# A minibinder for a DUF6197 family protein

The target is a DUF6197 family protein from *Rhizobium ruizarguesonis*.

Target sequence: MNPIRILHVLTQAQELIRDPEHWAKEAYYATACGKIATINTATCFCMAGAVRKVMGTGEDPLPALRILRSLLPNGTHDNTEGPILVWNDFPERTHDEVMELFDKAKELARANAA

Starting binder: MTPAERISKLADEYVEIIEKADDKDLDGVYEFLAGQIQEKSDATDDEDIKELLREAHRRLFVAYAKRLIAIAAQ

Structure prediction before any mutation:
């Protein structure tokens, strides 16, 4: 996936959850009441769910997820997505922190596109 | 119960098992429970059920990872 597409995906994913009421913990896809939903019925998303929603089923989400992962503390996991899920779901995680992470991810994607 | 409610209850039960597992057993318990979810997913052609099971797996993984973080902090 080219850097311009990655930047676009990150931008659209951030917009899906820019409203704090559309950002979910503990689910990829949820309704406004926090009930589990499918990709097609969801109105709320975790960070990884938002990326996957933008890309749908036909495109590999890992290149965009790697950008987000690269901005998180290193761990012992080789998994790209797992650390994103844990960081998203940490009890003290705030919506402002999520928006800041996406802002930094877009900056990095923009730099890679240069 | 709807399939979503049934799978959510399954996830609640599996998460509780992870939360109560001894540190030494944690990896084996996680692998077994994750395997059970995968087996249920392989047993159906219903894409909505598969998606609900992926949500259950997500919950299980996060619970497991939180245990690993807590153990490493000791």
């Amino acid at each position: 996936m080219n850097p311009i597409r990655i930047l676009h995906v990150l931008t659209q994913a951030q917009e899906l959850i820019r409203d704090p009421e559309h950002w979910a913990k503990e689910a990829y896809y949820a309704t406004a009441c926090g009930k589990i939903a499918t990709i097609n019925t969801a109105t709320c998303f975790c960070m990884a769910g938002a990326v996957r929603k933008v890309m749908g089923t036909g495109e590999d989400p890992l290149p965009a997820l790697r950008i987000l992962r690269s901005l998180l503390p290193n761990g012992t996991h080789d998994n790209t997505e797992g650390p994103i899920l844990v960081w998203n779901d940490f009890p003290e995680r705030t919506h402002d922190e999520v928006m800041e992470l996406f802002d930094k991810a877009k900056e990095l994607a923009r730099a890679n596109a240069a | 119960m709807t399939p979503a409610e049934r799978i959510s209850k399954l996830a609640d039960e599996y998460v509780e098992i992870i939360e109560k597992a001894d540190d030494k057993d944690l990896d084996g318990v996680y692998e077994f429970l994750a395997g059970q979810i995968q087996e249920k997913s392989d047993a159906t052609d219903d894409e909505d059920i598969k998606e609900l099971l992926r949500e259950a797996h997500r919950r299980l993984f996060v619970a497991y990872a939180k245990r690993l973080i807590a153990i490493a902090a000791q």

All structures and binding changes here are computed, not measured, and reflect how a structure prediction model judges each variant's interface.

## The binder's third helix

The first mutant changes the binder's glutamate 51 to leucine and valine 62 to serine. In the starting design, which serves as the reference, Glu51 lies against the target's Tyr29, Thr38 and Ile39 and hydrogen-bonds to the Ile39 backbone. Val62 touches the target's Leu85 and Asp89. With these replacements, the complex is predicted to form far less readily. The model finds no reliable placement for the binder. Leucine's side chain cannot hydrogen-bond and serine offers little nonpolar surface, so either could be responsible.

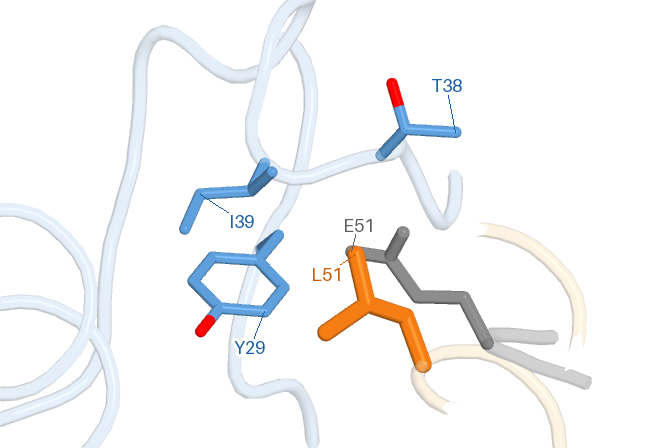
Glutamate 51 to leucine beside the target's Tyr29, Thr38 and Ile39, with the old side chain gray, the new one orange and target residues blue. Here and below, any dashes link polar atoms that lie close in one sampled model; the description keeps to bonds found in a majority of the models.

## Around the target's Tyr28 and Asp89

The next mutant changes arginine 58 to leucine. The binder's Arg58 runs along the target's Glu26, Ala27, Tyr28 and Leu85 and forms a salt bridge with Asp89. Relative to the reference, the replacement is expected to be highly detrimental to binding. No dependable pose emerges, probably because leucine has neither the reach nor the charge to pair with Asp89.

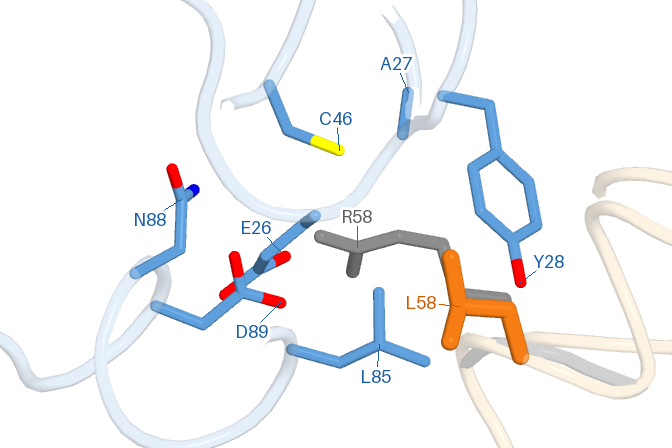
Arginine 58 to leucine, laid onto the reference pose, near the target's Tyr28, Leu85 and Asp89.

Another mutant combines leucine 52 to glutamine, arginine 58 to lysine and leucine 68 to methionine. Leu52 grazes the target's Ile36, Arg58 holds the salt bridge, and Leu68 has no lasting contact. The model estimates that binding is greatly diminished, and it cannot settle on a pose. Lysine keeps the charge but lacks arginine's flat, multiply hydrogen-bonding guanidinium group. That may matter, although the accompanying replacements prevent a firm conclusion.

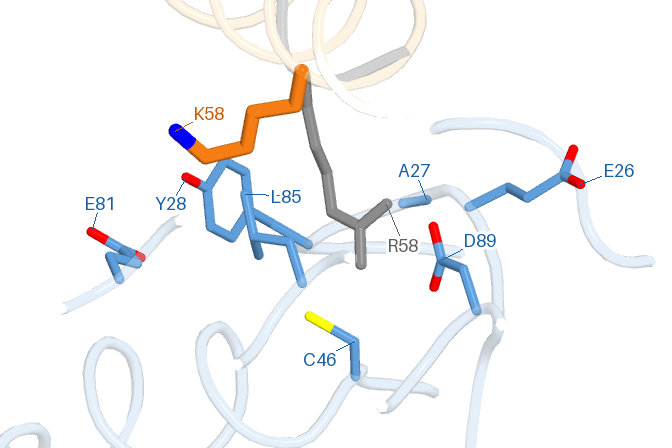
Arginine 58 to lysine, laid onto the reference pose, near the target's Tyr28, Glu81 and Asp89.

Arginine 58 to glutamate, paired with leucine 68 to isoleucine, again alters the salt-bridging residue and one that makes no steady contact. This mutant's affinity is estimated to be far below that of the reference. Its placement is uncertain, and repulsion between the new carboxylate and the target's Asp89 is a plausible cause.

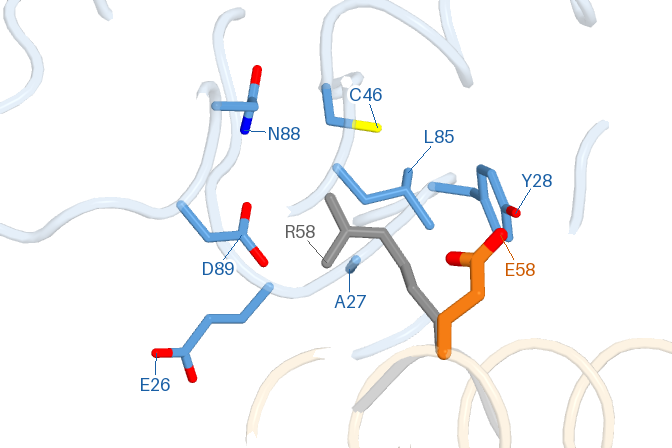
Arginine 58 to glutamate, laid onto the reference pose, near the target's Glu26, Leu85 and Asp89.

The following mutant changes arginine 54 to tyrosine, arginine 58 to isoleucine and alanine 65 to leucine. Flanking the binder's Arg58, Arg54 brushes the target's Tyr28 and Ala65 brushes its Val86. The model reports severely impaired binding, with no trustworthy arrangement of the chains. Losing the salt bridge could suffice, leaving the effects of the other replacements unknown.

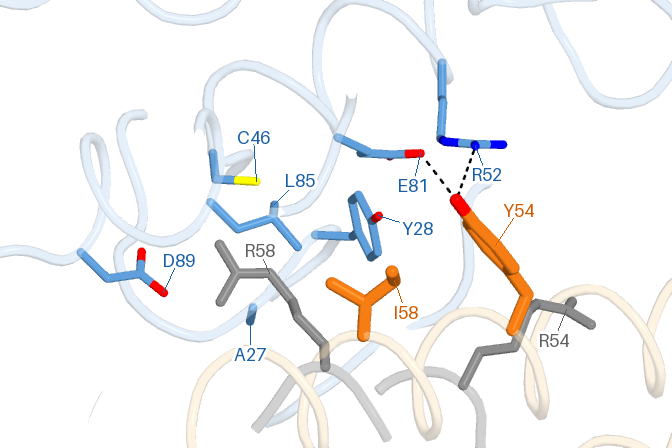
Arginine 58 to isoleucine and arginine 54 to tyrosine near the target's Tyr28, Arg52 and Asp89.

Glutamate 55 to aspartate comes together with arginine 58 to aspartate. The binder's Glu55, a helical turn from Arg58, contacts the target's Ala27, Tyr28 and Ile36 and hydrogen-bonds to the backbone of Tyr28 and Tyr29. The predicted strength of binding shrinks sharply, and the pose is unresolved. An acid at position 58 probably suits the target's Asp89 poorly, so this says little about shortening residue 55.

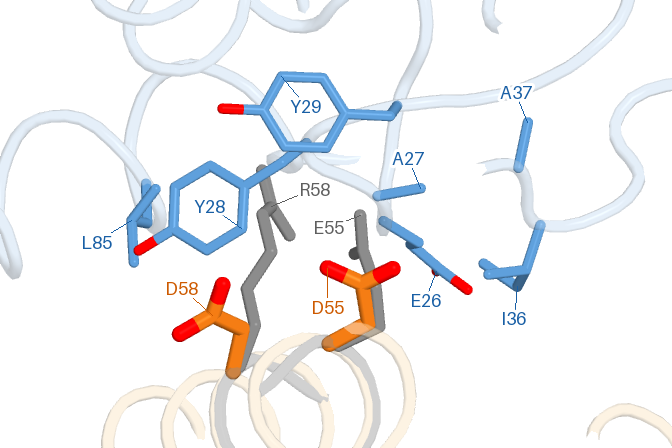
Arginine 58 and glutamate 55, each to aspartate, laid onto the reference pose near the target's Tyr28, Tyr29 and Leu85.

Arginine 58 to phenylalanine puts an aromatic ring in place of the side chain lying between the target's Tyr28 and Leu85. The complex is predicted to form much less readily. No convincing pose remains, which suggests that nonpolar bulk cannot substitute for the pairing with Asp89.

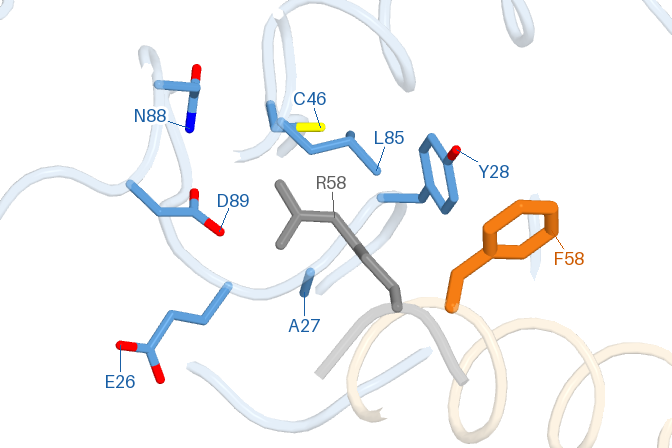
Arginine 58 to phenylalanine near the target's Tyr28, Leu85 and Asp89.

## The binder's outer surface and its central contacts

Lysine 9 to glutamate reverses a charge on the binder's first helix, at a position with no persistent target contact. The replacement is predicted to benefit binding, and this mutant becomes the reference. Glu9 also stays clear of the target, so the contacts do not explain the gain.

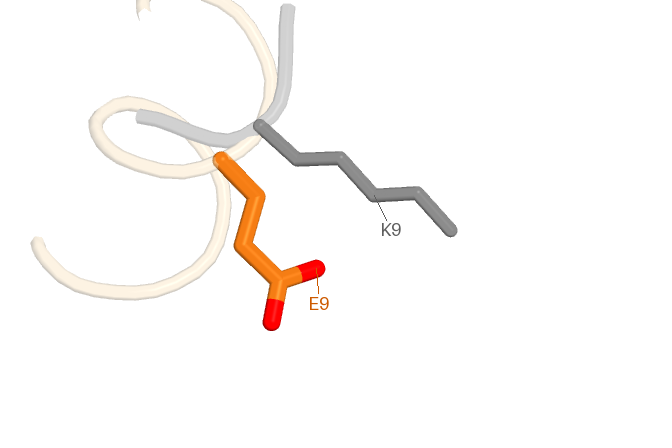
Lysine 9 to glutamate, with no target residue close enough to draw.

The next mutant changes glutamate 55 to phenylalanine, arginine 58 to valine and valine 62 to lysine. Glu55 bonds to the target's loop backbone, Arg58 pairs with Asp89 and now also touches Cys46, and Val62 meets Leu85 and Asp89. The model estimates a steep loss of binding and cannot place the binder with confidence. Removing the backbone bonds and the salt bridge together is probably too much, though no single replacement can be blamed.

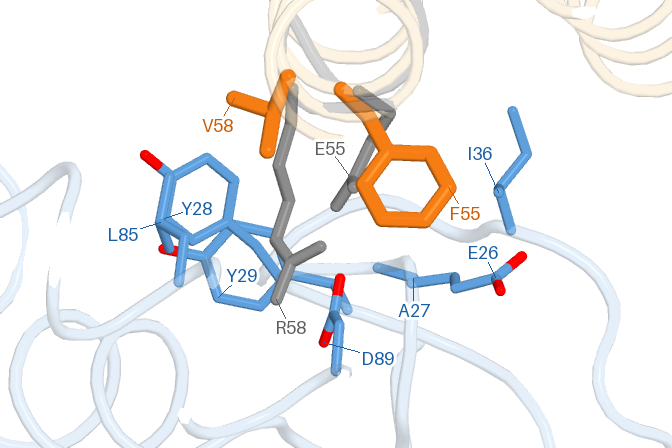
Arginine 58 to valine and glutamate 55 to phenylalanine, laid onto the reference pose, near the target's Tyr28, Ile36 and Asp89.

Glycine 35 to glutamine adds a side chain on the binder's second helix, where the glycine makes no steady contact. Affinity is estimated to be close to that of the reference, and the replacement is not kept. Gln35 does not engage the target. The binder's Phe61 and Tyr64 newly touch the target's His77, apparently to little effect.

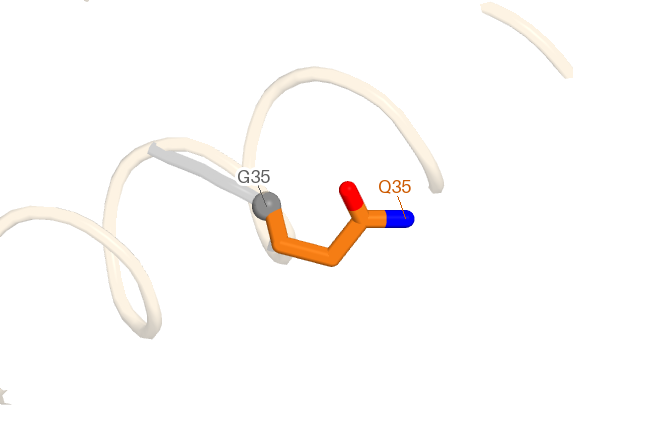
Glycine 35 to glutamine, with no target residue close enough to draw.

Arginine 54 to phenylalanine is combined with glutamate 55 to asparagine. Arg54 only skims the target's Tyr28, while Glu55 bonds to the backbone of Tyr28 and Tyr29. The model predicts improved binding, and both replacements enter the reference. Phe54 rests against the target's Tyr28 and Arg52. Asn55 keeps the glutamate's contacts and adds a hydrogen bond to the target's Ala37 backbone. Further backbone bonds appear, from the binder's Ser8 to Ile36 and from its Arg59 to Glu26 and Gly34. The ring may fill out a loose contact, and an amide, which both donates and accepts hydrogen bonds, may suit exposed backbone better than a carboxylate. Their contributions cannot be separated.

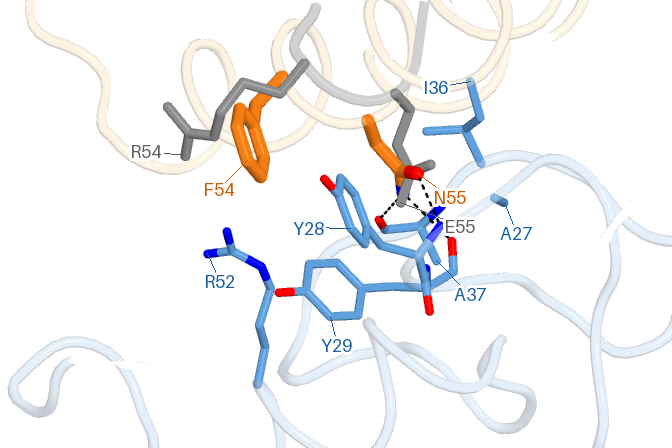
Glutamate 55 to asparagine and arginine 54 to phenylalanine near the target's Tyr28, Tyr29, Ala37 and Arg52.

Arginine 6 to glutamate reverses another first-helix charge that has no regular partner on the target. The predicted strength of binding persists about unchanged, and the reference keeps Arg6. Glu6 makes no steady contact either, so added negative charge on this helix does not seem to be a general advantage.

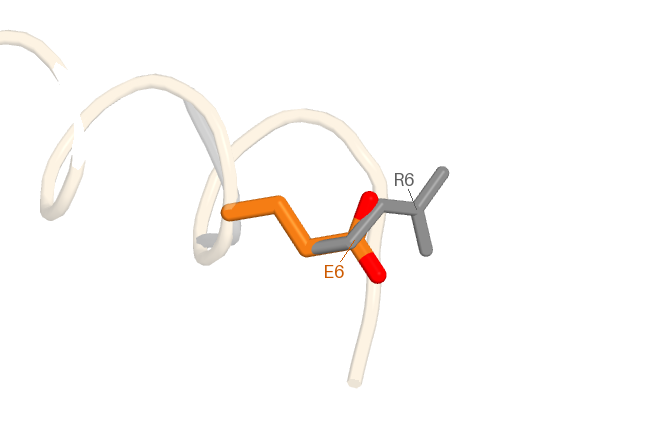
Arginine 6 to glutamate, with no target residue close enough to draw.

## From the target's Thr38 to its Phe90

One mutant changes aspartate 48 to glutamate, alanine 63 to serine and lysine 66 to leucine. Asp48 touches the target's Thr38, and Ala63 has no stable contact. Lys66 forms a salt bridge with the target's Glu26 and lies against Asp89, hydrogen-bonding to its backbone. The complex is predicted to form more readily, and all three replacements are carried forward. Glu48 still meets Thr38, Ser63 stays off the target, and Leu66 gives up the polar bonds to lean on the target's Phe90. The binder's Phe61 gains contact with Val86, while its Leu52 leaves Ile36. Nonpolar packing at Phe90 may outweigh an exposed salt bridge, but the leucine is not tested alone.

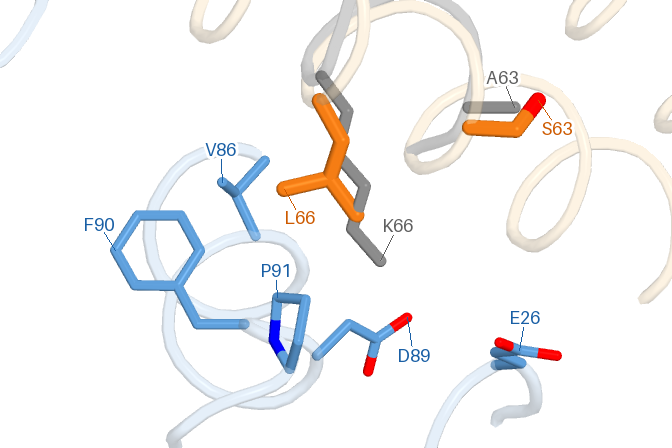
Lysine 66 to leucine and alanine 63 to serine near the target's Glu26, Asp89 and Phe90.

Leucine 52 to histidine alters a binder residue that now sits against the target's Ala37 and Thr38. Relative to the reference, it is expected to be strongly detrimental. His52 makes only glancing contact with the target's Ile36, Ala37 and Thr38. The binder also loses backbone hydrogen bonds from Ser8 to Ile36, Asn55 to Tyr29 and Arg59 to Glu26. The rigid, polar ring probably fits this loop poorly and unsettles neighboring contacts.

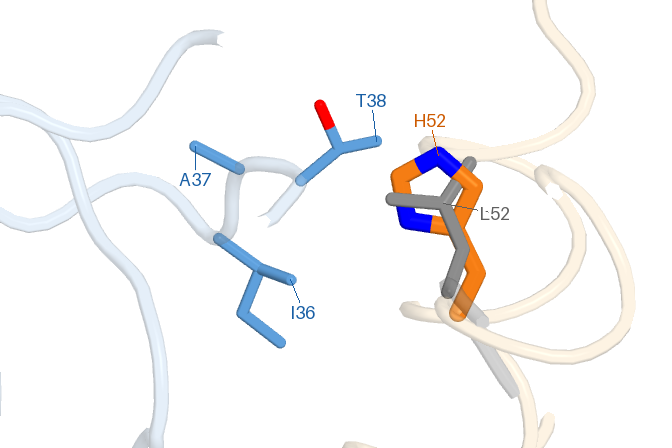
Leucine 52 to histidine beside the target's Ile36, Ala37 and Thr38.

Another mutant changes alanine 43 to glutamate, phenylalanine 61 to arginine and valine 62 to arginine. Ala43 lacks steady contacts, Phe61 covers the target's Gly82 and Val86, and Val62 touches its Leu85, Val86 and Asp89. The model estimates that binding is much diminished. The binder shifts, with Arg61 meeting Leu85 and forming a salt bridge to Asp89, while Glu43 and Arg62 find no lasting partner. The binder's Ser8 and Glu51 lose their backbone bonds, and Glu48 leaves the target's Thr38. The new ion pair seemingly cannot repay the lost nonpolar packing and the displacement.

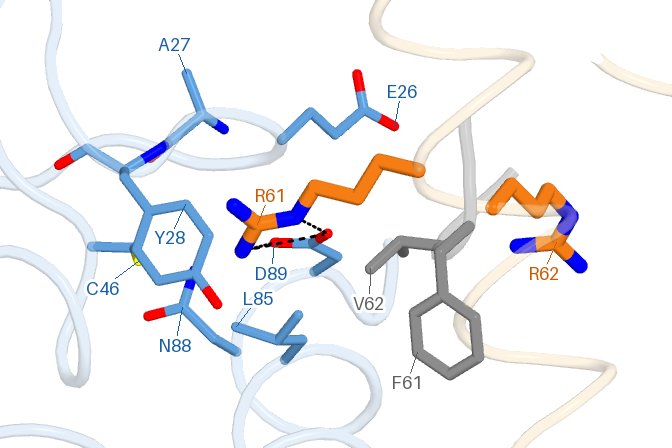
Phenylalanine 61 and valine 62, each to arginine, near the target's Tyr28, Leu85 and Asp89.

Arginine 58 to isoleucine is next made alone. Arg58 still touches the target's Glu26, Ala27, Tyr28, Cys46 and Leu85 and pairs with Asp89. Affinity is estimated to be far lower than that of the reference. Ile58 reaches only Tyr28. The binder's Leu52 regains Ile36, but Glu51 leaves Tyr29, Phe54 leaves Arg52, and Asn55 loses its bond to the Tyr28 backbone. The arginine therefore appears to steady the surrounding interface as well as supplying its own contacts.

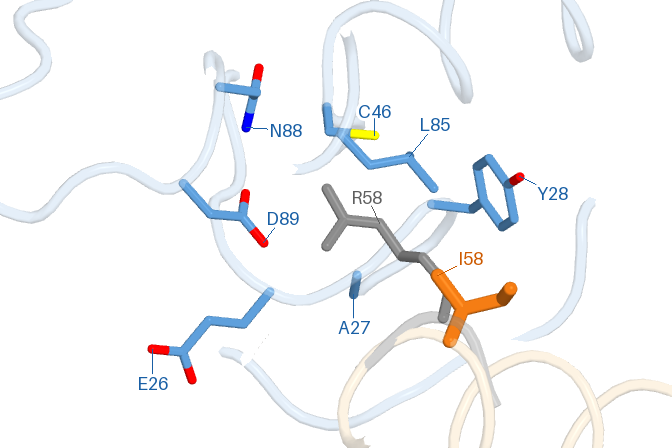
Arginine 58 to isoleucine near the target's Tyr28, Cys46, Leu85 and Asp89.

## What the target asks of a binder

The best design carries Glu9, Glu48, Phe54, Asn55, Ser63 and Leu66. Its interface is modelled with confidence, and it is predicted to bind far better than the starting design.

Final binder: MTPAERISELADEYVEIIEKADDKDLDGVYEFLAGQIQEKSDATDDEEIKELLFNAHRRLFVSYALRLIAIAAQ

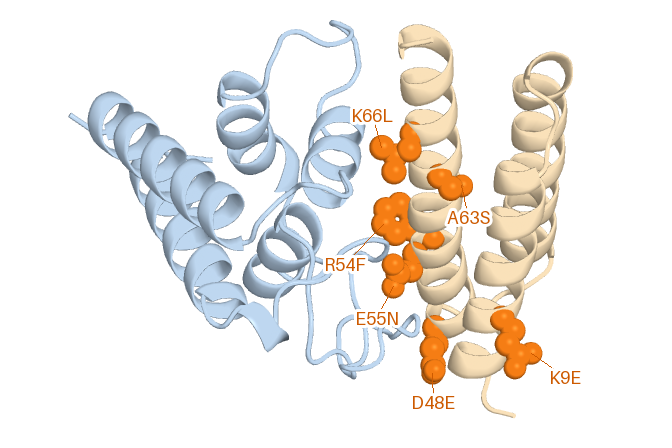
The final complex, with the target pale blue, the binder pale orange and side chains that differ from the start as orange spheres.

The predictions favor a binder helix centered on Arg58, long enough to run past the target's Tyr28 and Leu85 and positively charged to pair with Asp89. Along the target's loops, they favor side chains that hydrogen-bond to backbone: Glu51, Asn55 and Arg59, joined by Ser8 from the first helix. Beside these sit Leu52, against the target's Ala37 and Thr38, and the aromatic Phe54, against its Tyr28 and Arg52. Farther along, the favored binder residues are nonpolar, with Phe61 and Val62 over the target's Gly82, Leu85 and Val86, and Leu66 and Ile69 on its Phe90.

The predictions argue most clearly against nonpolar replacements at position 58 and histidine at 52. Mutants with lysine or an acid at 58, leucine at 51, or polar and charged residues at 61 and 62 also fare poorly, though each carries several replacements at once.